# Designing a minibinder for the ribosomal silencing factor RsfS

The target is RsfS, a ribosomal silencing factor from Chromobacterium violaceum. Its binding site is a largely hydrophobic sheet face, bordered by loops and acidic side chains.

Target sequence: MEIQEISKLAIEALEDIKGKDIIELDTSKLTSLFQRMIVATGDSNRQVKALANSVQVKLKEAGVDIVGSEGHESGEWVLVDAGDVVVHVMLPAVRDYYDIEALWGGQKPSFAVGAAKPWSAV

Starting binder, 63 residues: SNEGVALLVFLATFPMGIRMAKKGKPEPYVKQLKELASEFKNPKAKRIASDRLKELDEVIKAQ

Predicted structure:
Amino acid sequence: MEIQEISKLAIEALEDIKGKDIIELDTSKLTSLFQRMIVATGDSNRQVKALANSVQVKLKEAGVDIVGSEGHESGEWVLVDAGDVVVHVMLPAVRDYYDIEALWGGQKPSFAVGAAKPWSAV
Amino acid sequence: SNEGVALLVFLATFPMGIRMAKKGKPEPYVKQLKELASEFKNPKAKRIASDRLKELDEVIKAQ
């Protein structure tokens, strides 16, 4: 399955459970370990877990191998490793703690998803 | 300029590195984490990277 199709399915799985602030990032120039990273926000630990599970289920149903996942116990931040595509789901407080927006120097990263607004990602 | 994206990539790579260290295969992940960390200029990002690399090193040594 093409990387773009994997990303599209992961974003759809996040949208199915009302994931917020969904961003797709091209990471190929930052690391050789994966090609795309998708970031999303859930409003509660339960929603973060549900979003991550939705991604895993939808990708598995499409025949994509899930290499691993991390953070399911707390649900504050869950990582889903699908090989070439990696999905981060986190609480708003986790995004604020790492101060992600300030580190972008007032410029948002480019988005690959044509339907999403750059800032809101949905 | 794109330190936020690099930090997100670092934060994704770290738990992968922990998992692979427990399987005895940390080296590609250690290399990538160090390369990302070397580019950070923001003090908060530097502290996060330093703390995470120390934790990963401790996991590696415990294997």
């Amino acid at each position: 399955m093409e990387i773009q199709e994997i990303s599209k399915l992961a974003i759809e799985a996040l949208e199915d459970i009302k994931g917020k602030d969904i961003i797709e990032l091209d990471t190929s120039k930052l690391t050789s370990l994966f090609q795309r990273m998708i970031v999303a926000t859930g409003d509660s630990n339960r929603q973060v877990k549900a979003l991550a599970n939705s991604v895993q289920v939808k990708l598995k149903e499409a025949g994509v191998d899930i290499v691993g996942s991390e953070g399911h116990e707390s649900g504050e931040w869950v990582l889903v490793d699908a090989g070439d595509v990696v999905v981060h789901v986190m609480l708003p407080a986790v995004r604020d703690y790492y101060d992600i927006e300030a580190l972008w120097g007032g410029q948002k990263p480019s988005f690959a998803v044509g339907a999403a607004k750059p800032w809101s990602a949905v | 300029s794109n330190e936020g994206v690099a930090l997100l990539v670092f934060l994704a790579t770290f738990p992968m590195g922990i998992r692979m260290a427990k399987k005895g295969k940390p080296e590609p992940y250690v290399k990538q984490l160090k390369e990302l960390a070397s580019e950070f200029k923001n003090p908060k990002a530097k502290r996060i990277a330093s703390d995470r690399l120390k934790e990963l090193d401790e996991v590696i040594k415990a294997q």

Helix 1 of the binder lies across the sheet, helix 2 meets the target's L30–L33 loop, and helix 3 reaches target Y98. All structures and binding outcomes here are computed, not measured.

Each round modifies the reference, the best design so far, and changes carry forward only where stated. Residues belong to the binder unless marked as the target's.

## The sheet face and its acidic edge

Problem 1. Would A12R+L36W bind better or worse than the reference?

Solution. Far worse, by prediction. A12 rested against target H88 and L36 against target L30, but the variant has no reliable placement. Crowding is plausible, though neither change can be singled out.

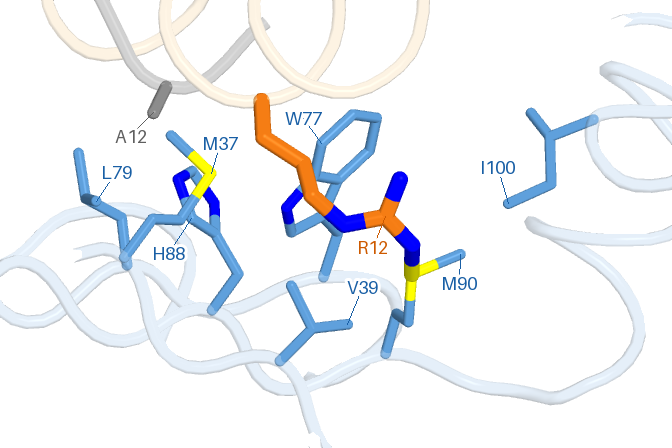
A12R near target W77, L79 and H88, with the old side chain gray, the new one orange and target residues blue. These views use one predicted model apiece and draw its polar contacts as dashes; a bond that most other predictions lack is treated as absent in the text.

Problem 2. If M16R were the only difference, would binding remain the same?

Solution. No, it is predicted to increase, and R16 joins the reference. Methionine touched target F34, L79, D81 and V86. Arginine forms a salt bridge with target D81 and hydrogen bonds to the backbone of target L33 and G83. Its long, positive side chain seems suited to this polar rim.

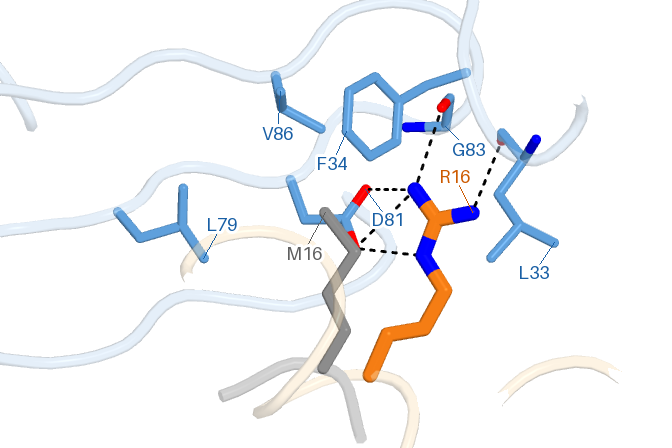
M16R with target L33, F34, D81 and G83.

Problem 3. Would A12T+R19E bind more weakly or more strongly?

Solution. Much more weakly, the prediction says. T12 gains a hydrogen bond to target H88 but loses target L79. E19 gives up arginine's salt bridges to target E70 and D81, acids that probably repel it.

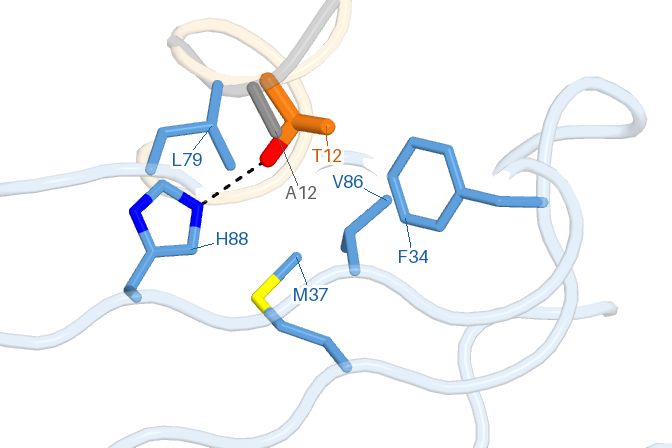
A12T with target F34, L79, V86 and H88.

Problem 4. Does V5E+R16M improve recognition of the target?

Solution. No, predicted recognition worsens greatly. Position 5 trades target L30 for L103 and puts a charge against target L25, probably an unfavorable setting. M16 touches target F34 but cannot make arginine's polar bonds.

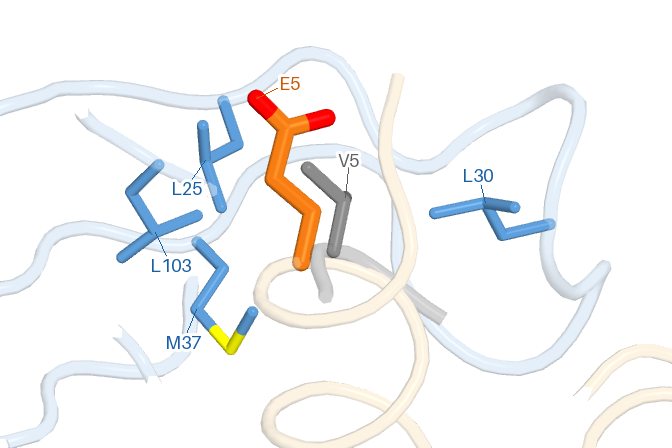
V5E with target L25, L30 and L103.

## Helix 1 and the flanking helices

Problem 5. Does L7V+I18K+I48Y reduce binding?

Solution. Yes, predicted binding falls. Positions 7 and 48 both leave target Y98 for W104, Y48 also reaches target A112 and W119, and K18 grazes target G114. The binder shifts and L8 loses target I100, so the new contacts may come at the expense of the original fit.

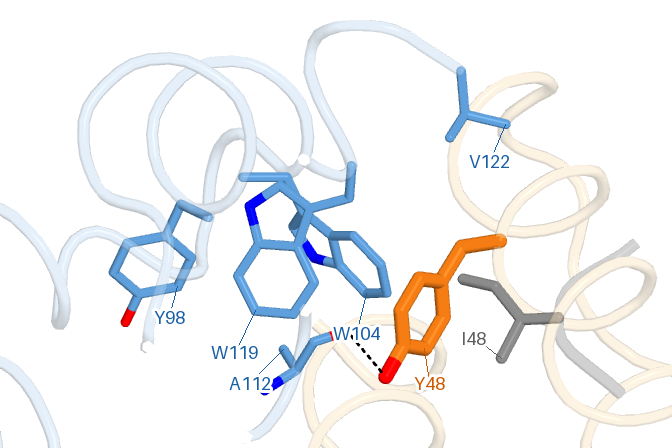
I48Y with target Y98, W104, A112 and W119.

Problem 6. Would A12M+N42Y bind better or worse than the reference?

Solution. Far worse, as computed, with no dependable binding pose. N42 had no stable contact, whereas A12 nestled against target F34, L79 and V86. Methionine may be too large for that space despite being hydrophobic.

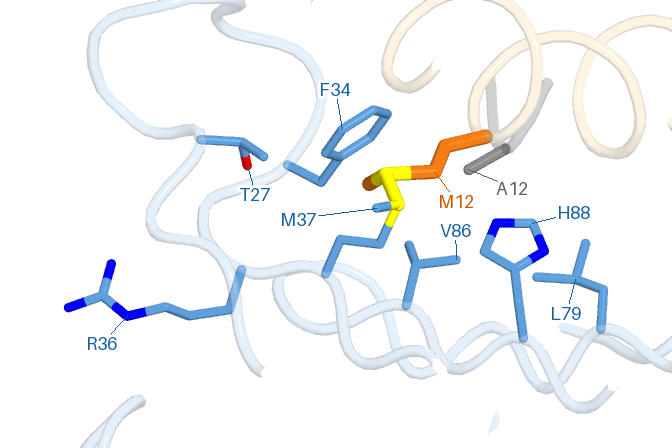
A12M with target F34, L79 and V86.

Problem 7. With only L7T+F14M, would binding remain the same?

Solution. No, a large decrease is predicted. Leucine leaned on target Y98, while the shorter, polar threonine only brushes target L103. Position 14 has no lasting contact either way. Lost hydrophobic packing may contribute, but F14M could also matter.

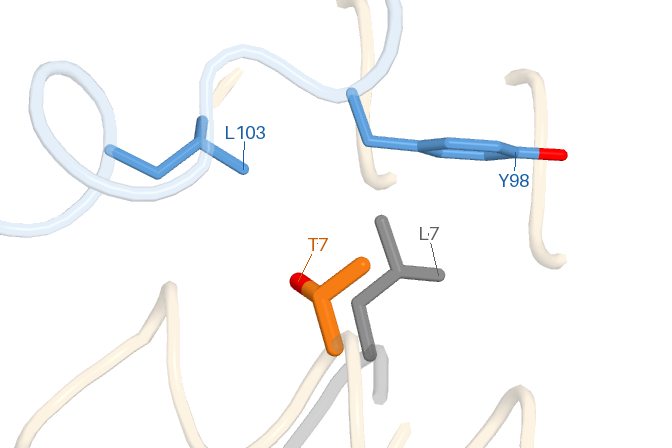
L7T with target Y98 and L103.

Problem 8. Would E55W bind more weakly or more strongly?

Solution. Probably neither; predicted binding is roughly equal. In this design, neither side chain on helix 3 steadily engages the target, so the added ring apparently goes unused.

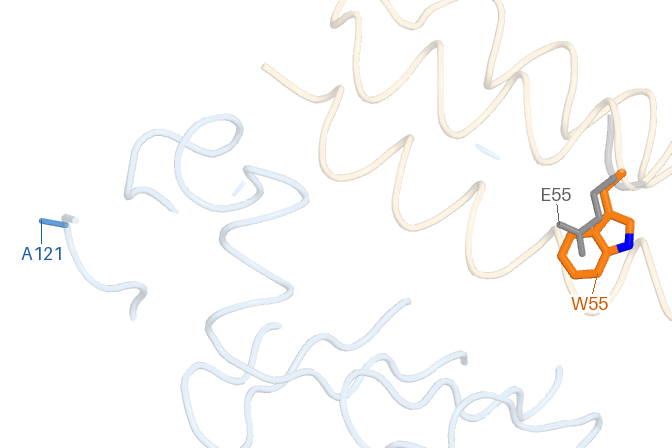
E55W with target A121.

Problem 9. Does R16N improve recognition?

Solution. No, computed recognition worsens sharply. Asparagine hydrogen-bonds to target D81 but loses the salt bridge and the backbone bonds to target L33 and G83. R19 also parts from target E70. Polarity alone seems a poor substitute for arginine's reach and charge.

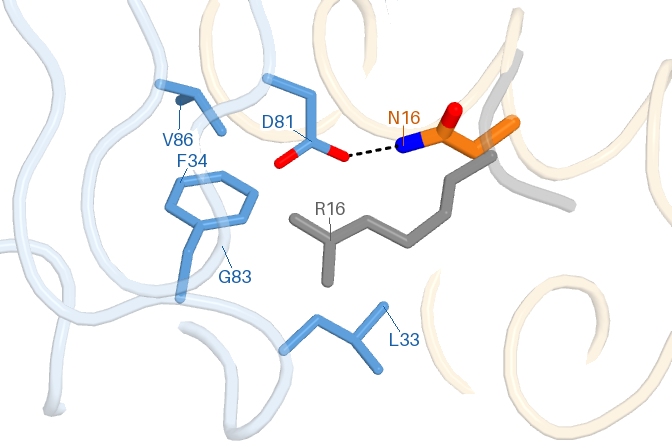
R16N with target L33, D81 and G83.

Problem 10. Does L8I reduce binding?

Solution. Yes, predicted binding drops steeply. Leucine contacted target M37, W77, H88 and I100, and its backbone hydrogen-bonded to that histidine. Isoleucine retains only target M37, and the binder moves. Since the two are isomers, branching next to the backbone is the likely problem.

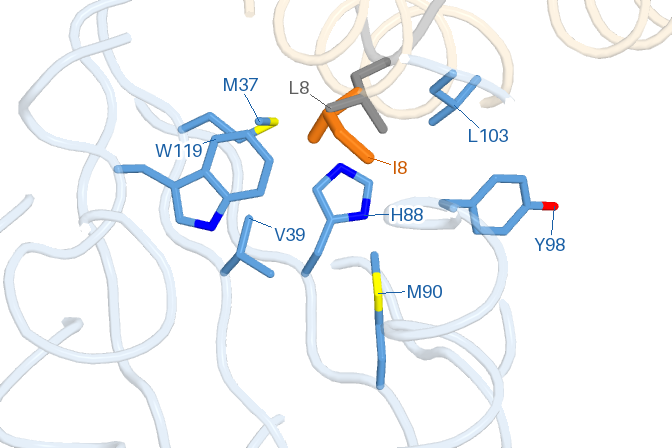
L8I with target M37, V39 and H88.

Problem 11. Would G4A bind better or worse than the reference?

Solution. Neither; it is predicted to be about the same. Glycine skimmed target L103 and alanine skims target D99, suggesting a peripheral position. R19 loses its salt bridges without an evident net cost.

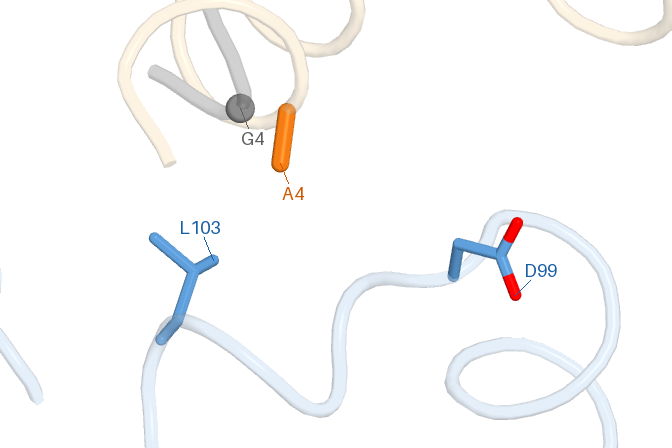
G4A with target D99 and L103.

Problem 12. If A12V+I18R were the only difference, would binding hold steady?

Solution. No, it is expected to decrease greatly. R18 gains a salt bridge to target E70, and V12 trades target L79 for H88. Meanwhile V5 loses target L25, and V9 loses target T27 and M37. Extra bulk at 12 may unseat the helix, although that change is not isolated.

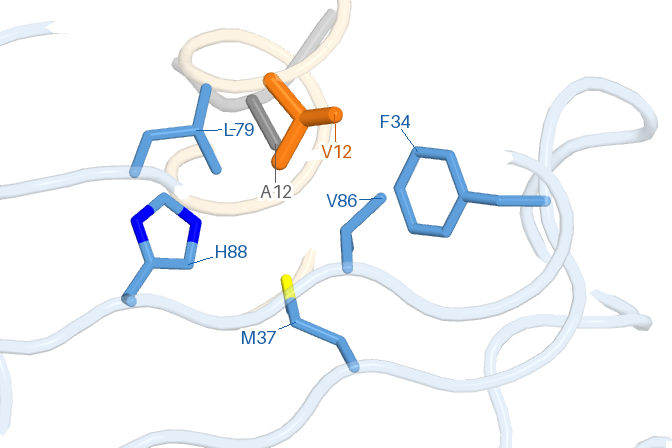
A12V with target F34, L79, V86 and H88.

Problem 13. Would R16N+R19H+I48F bind more weakly or more strongly?

Solution. Far more weakly, by prediction, and no trustworthy pose emerges. The arginines that paired with target D81 and E70 are gone, and the side chain against target Y98 grows. R16N alone was costly, so the others' effects remain unclear.

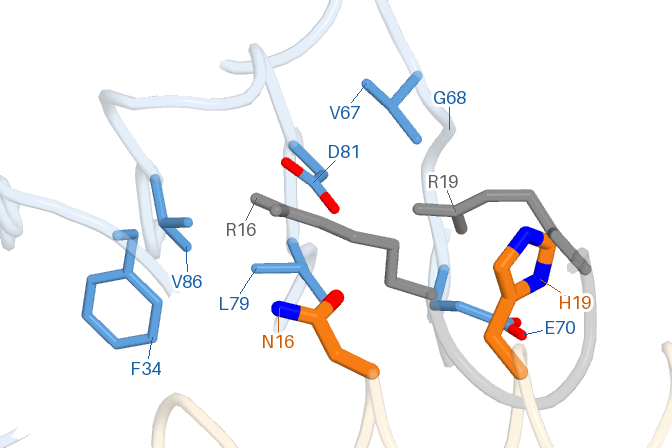
R16N+R19H with target F34, E70 and D81.

Problem 14. Does V5I+Q32A improve recognition?

Solution. No; predicted recognition is essentially unaffected. I5 keeps target L25 and L30 and adds A121. A32 loses glutamine's hydrogen bond to target T31 but still touches target L33. The effects may be small or may cancel.

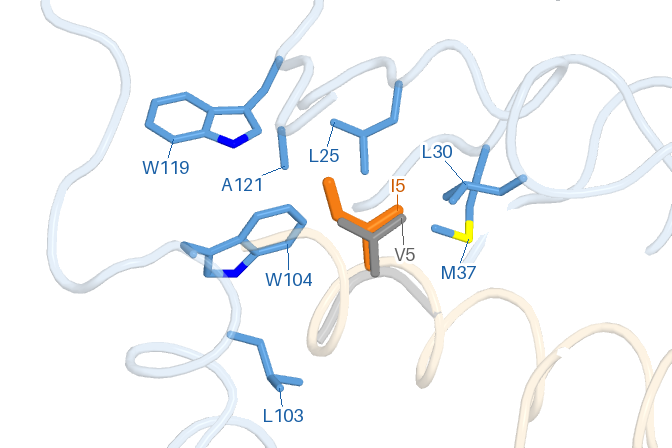
V5I with target L25, L30 and A121.

## Around the target's aromatic residues and C-terminal tail

Problem 15. Does L11F+P15A reduce binding?

Solution. No, predicted binding increases, and both changes enter the reference. F11 keeps target W77 and Y98 and adds W119 in the target's tail. Position 15 leaves target E70 and L79 for that same W119. Aromatic packing and removal of a helix-straining proline could each help, even though L8 loses some contacts.

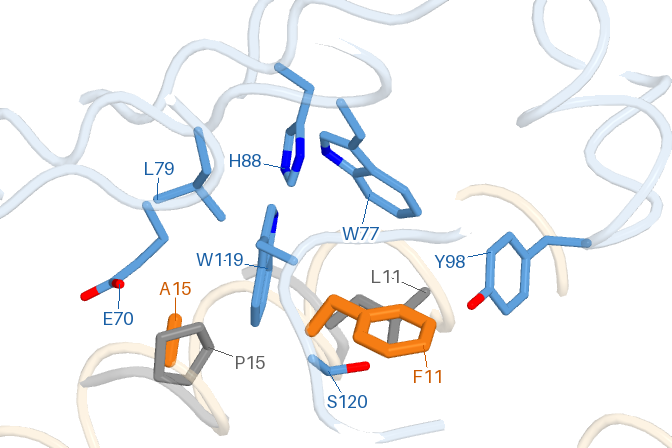
L11F+P15A with target E70, W77, Y98 and W119.

Problem 16. Would A6R+A45F bind better or worse than the reference?

Solution. Neither; computed binding is about the same. Position 6 only grazes target L30, before and after. F45 newly meets target Y98 and L8 recovers target M37, so the contacts do not explain the lack of gain.

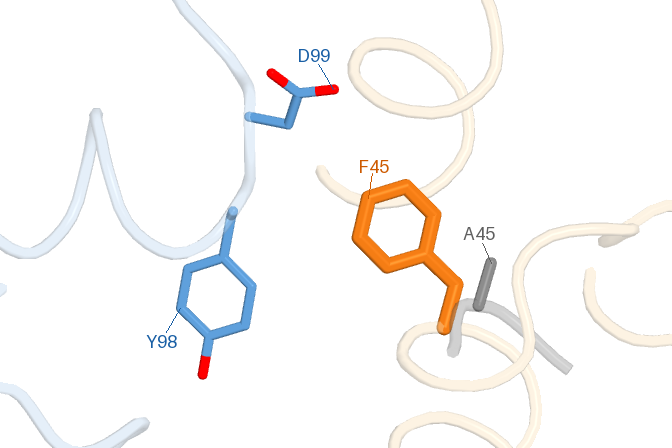
A45F with target Y98 and D99.

Problem 17. With T13I+R16M+R52A, would binding remain the same?

Solution. No, it is predicted to decrease. I13 keeps target L33 and adds T31 and F34, while A52 drops a faint contact with target S120. M16 lies against target F34 and V86 but forfeits the bonds to target D81 and G83, a likely cost given round 2.

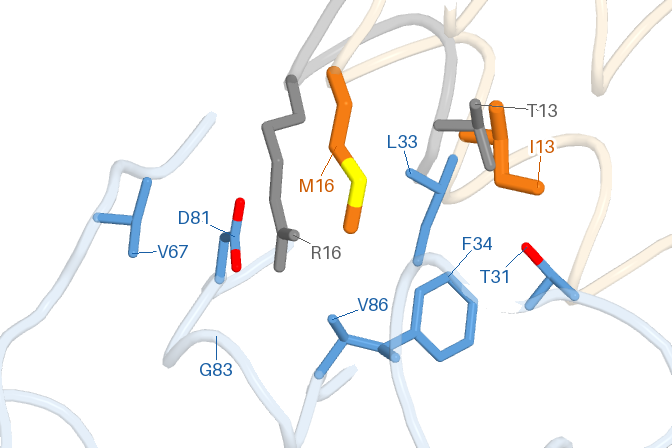
T13I+R16M with target L33, F34, D81 and G83.

Problem 18. Would A6R+I18V+K25N bind more weakly or more strongly?

Solution. Slightly more strongly, by prediction, and all three changes carry forward. V18 gains contact with target A121, R6 only brushes target L30, and loop position 25 still has no steady partner. L8 regains target M37 and its backbone bond to target H88. No single change can be credited.

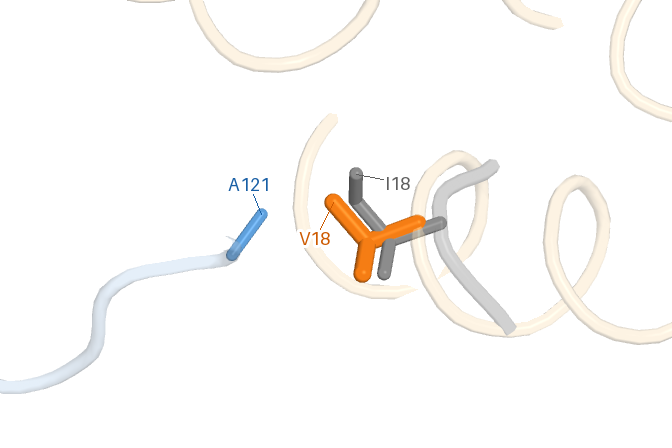
I18V with target A121.

Problem 19. Does A15P+K44V+E55K improve recognition?

Solution. No; modelled recognition is about level, and the reference stays. P15 trades target W119 for E70, and K55 loses glutamate's hydrogen bonds to target S120, A121 and V122. F11, F14 and V18 also lose tail contacts. New contacts, including V44 with target L103 and N2 with target F111, may compensate.

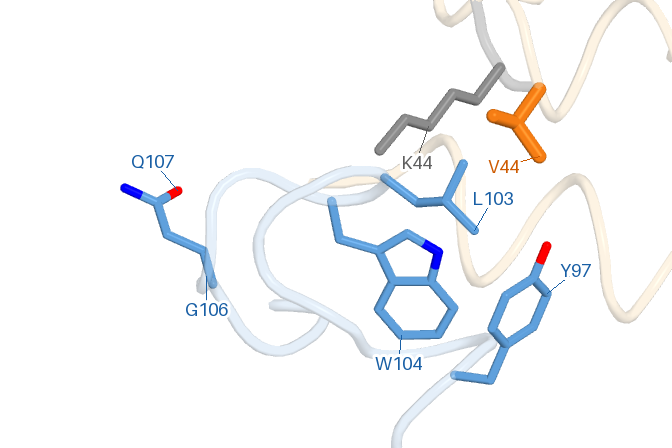
K44V with target Y97, L103 and W104.

## The whole interface

The best design comes from round 18 and carries A6R+L11F+P15A+M16R+I18V+K25N. It is predicted to bind far better than the start, with a confidently modelled interface.

Final sequence: SNEGVRLLVFFATFARGVRMAKKGNPEPYVKQLKELASEFKNPKAKRIASDRLKELDEVIKAQ

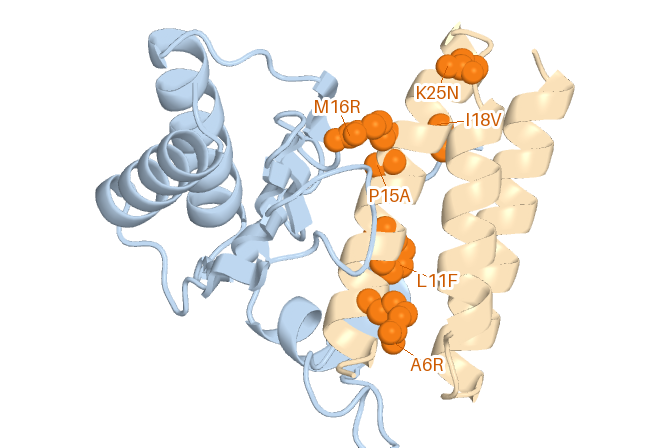
The final complex, with the target pale blue, the binder pale orange and side chains that differ from the start as orange spheres.

The predictions favor a closely fitted hydrophobic face on helix 1. That means leucine at 8 against target M37, V39, W77, H88 and I100, with aliphatic side chains at 5, 7 and 9 meeting target L25, Y98 and F34, respectively. Position 12 appears to need a small residue such as alanine: every larger one fares far worse, though always alongside another change.

At the acidic edge, the clearest preference is arginine at 16, which reaches both target D81 and the nearby backbone. Arginine at 19 complements target E70, although round 11 suggests its salt bridges are not indispensable.

Phenylalanine at 11 and alanine at 15 are favored as a pair, both meeting target W119. F14, V18 and E55 extend the contact along the tail, but round 19 suggests other contacts can substitute there.

The predictions argue against isoleucine at 8 and against methionine or asparagine at 16. On the less certain evidence of combined changes, they also discourage bulk at 12, acids at 5 or 19, and shorter side chains at 7.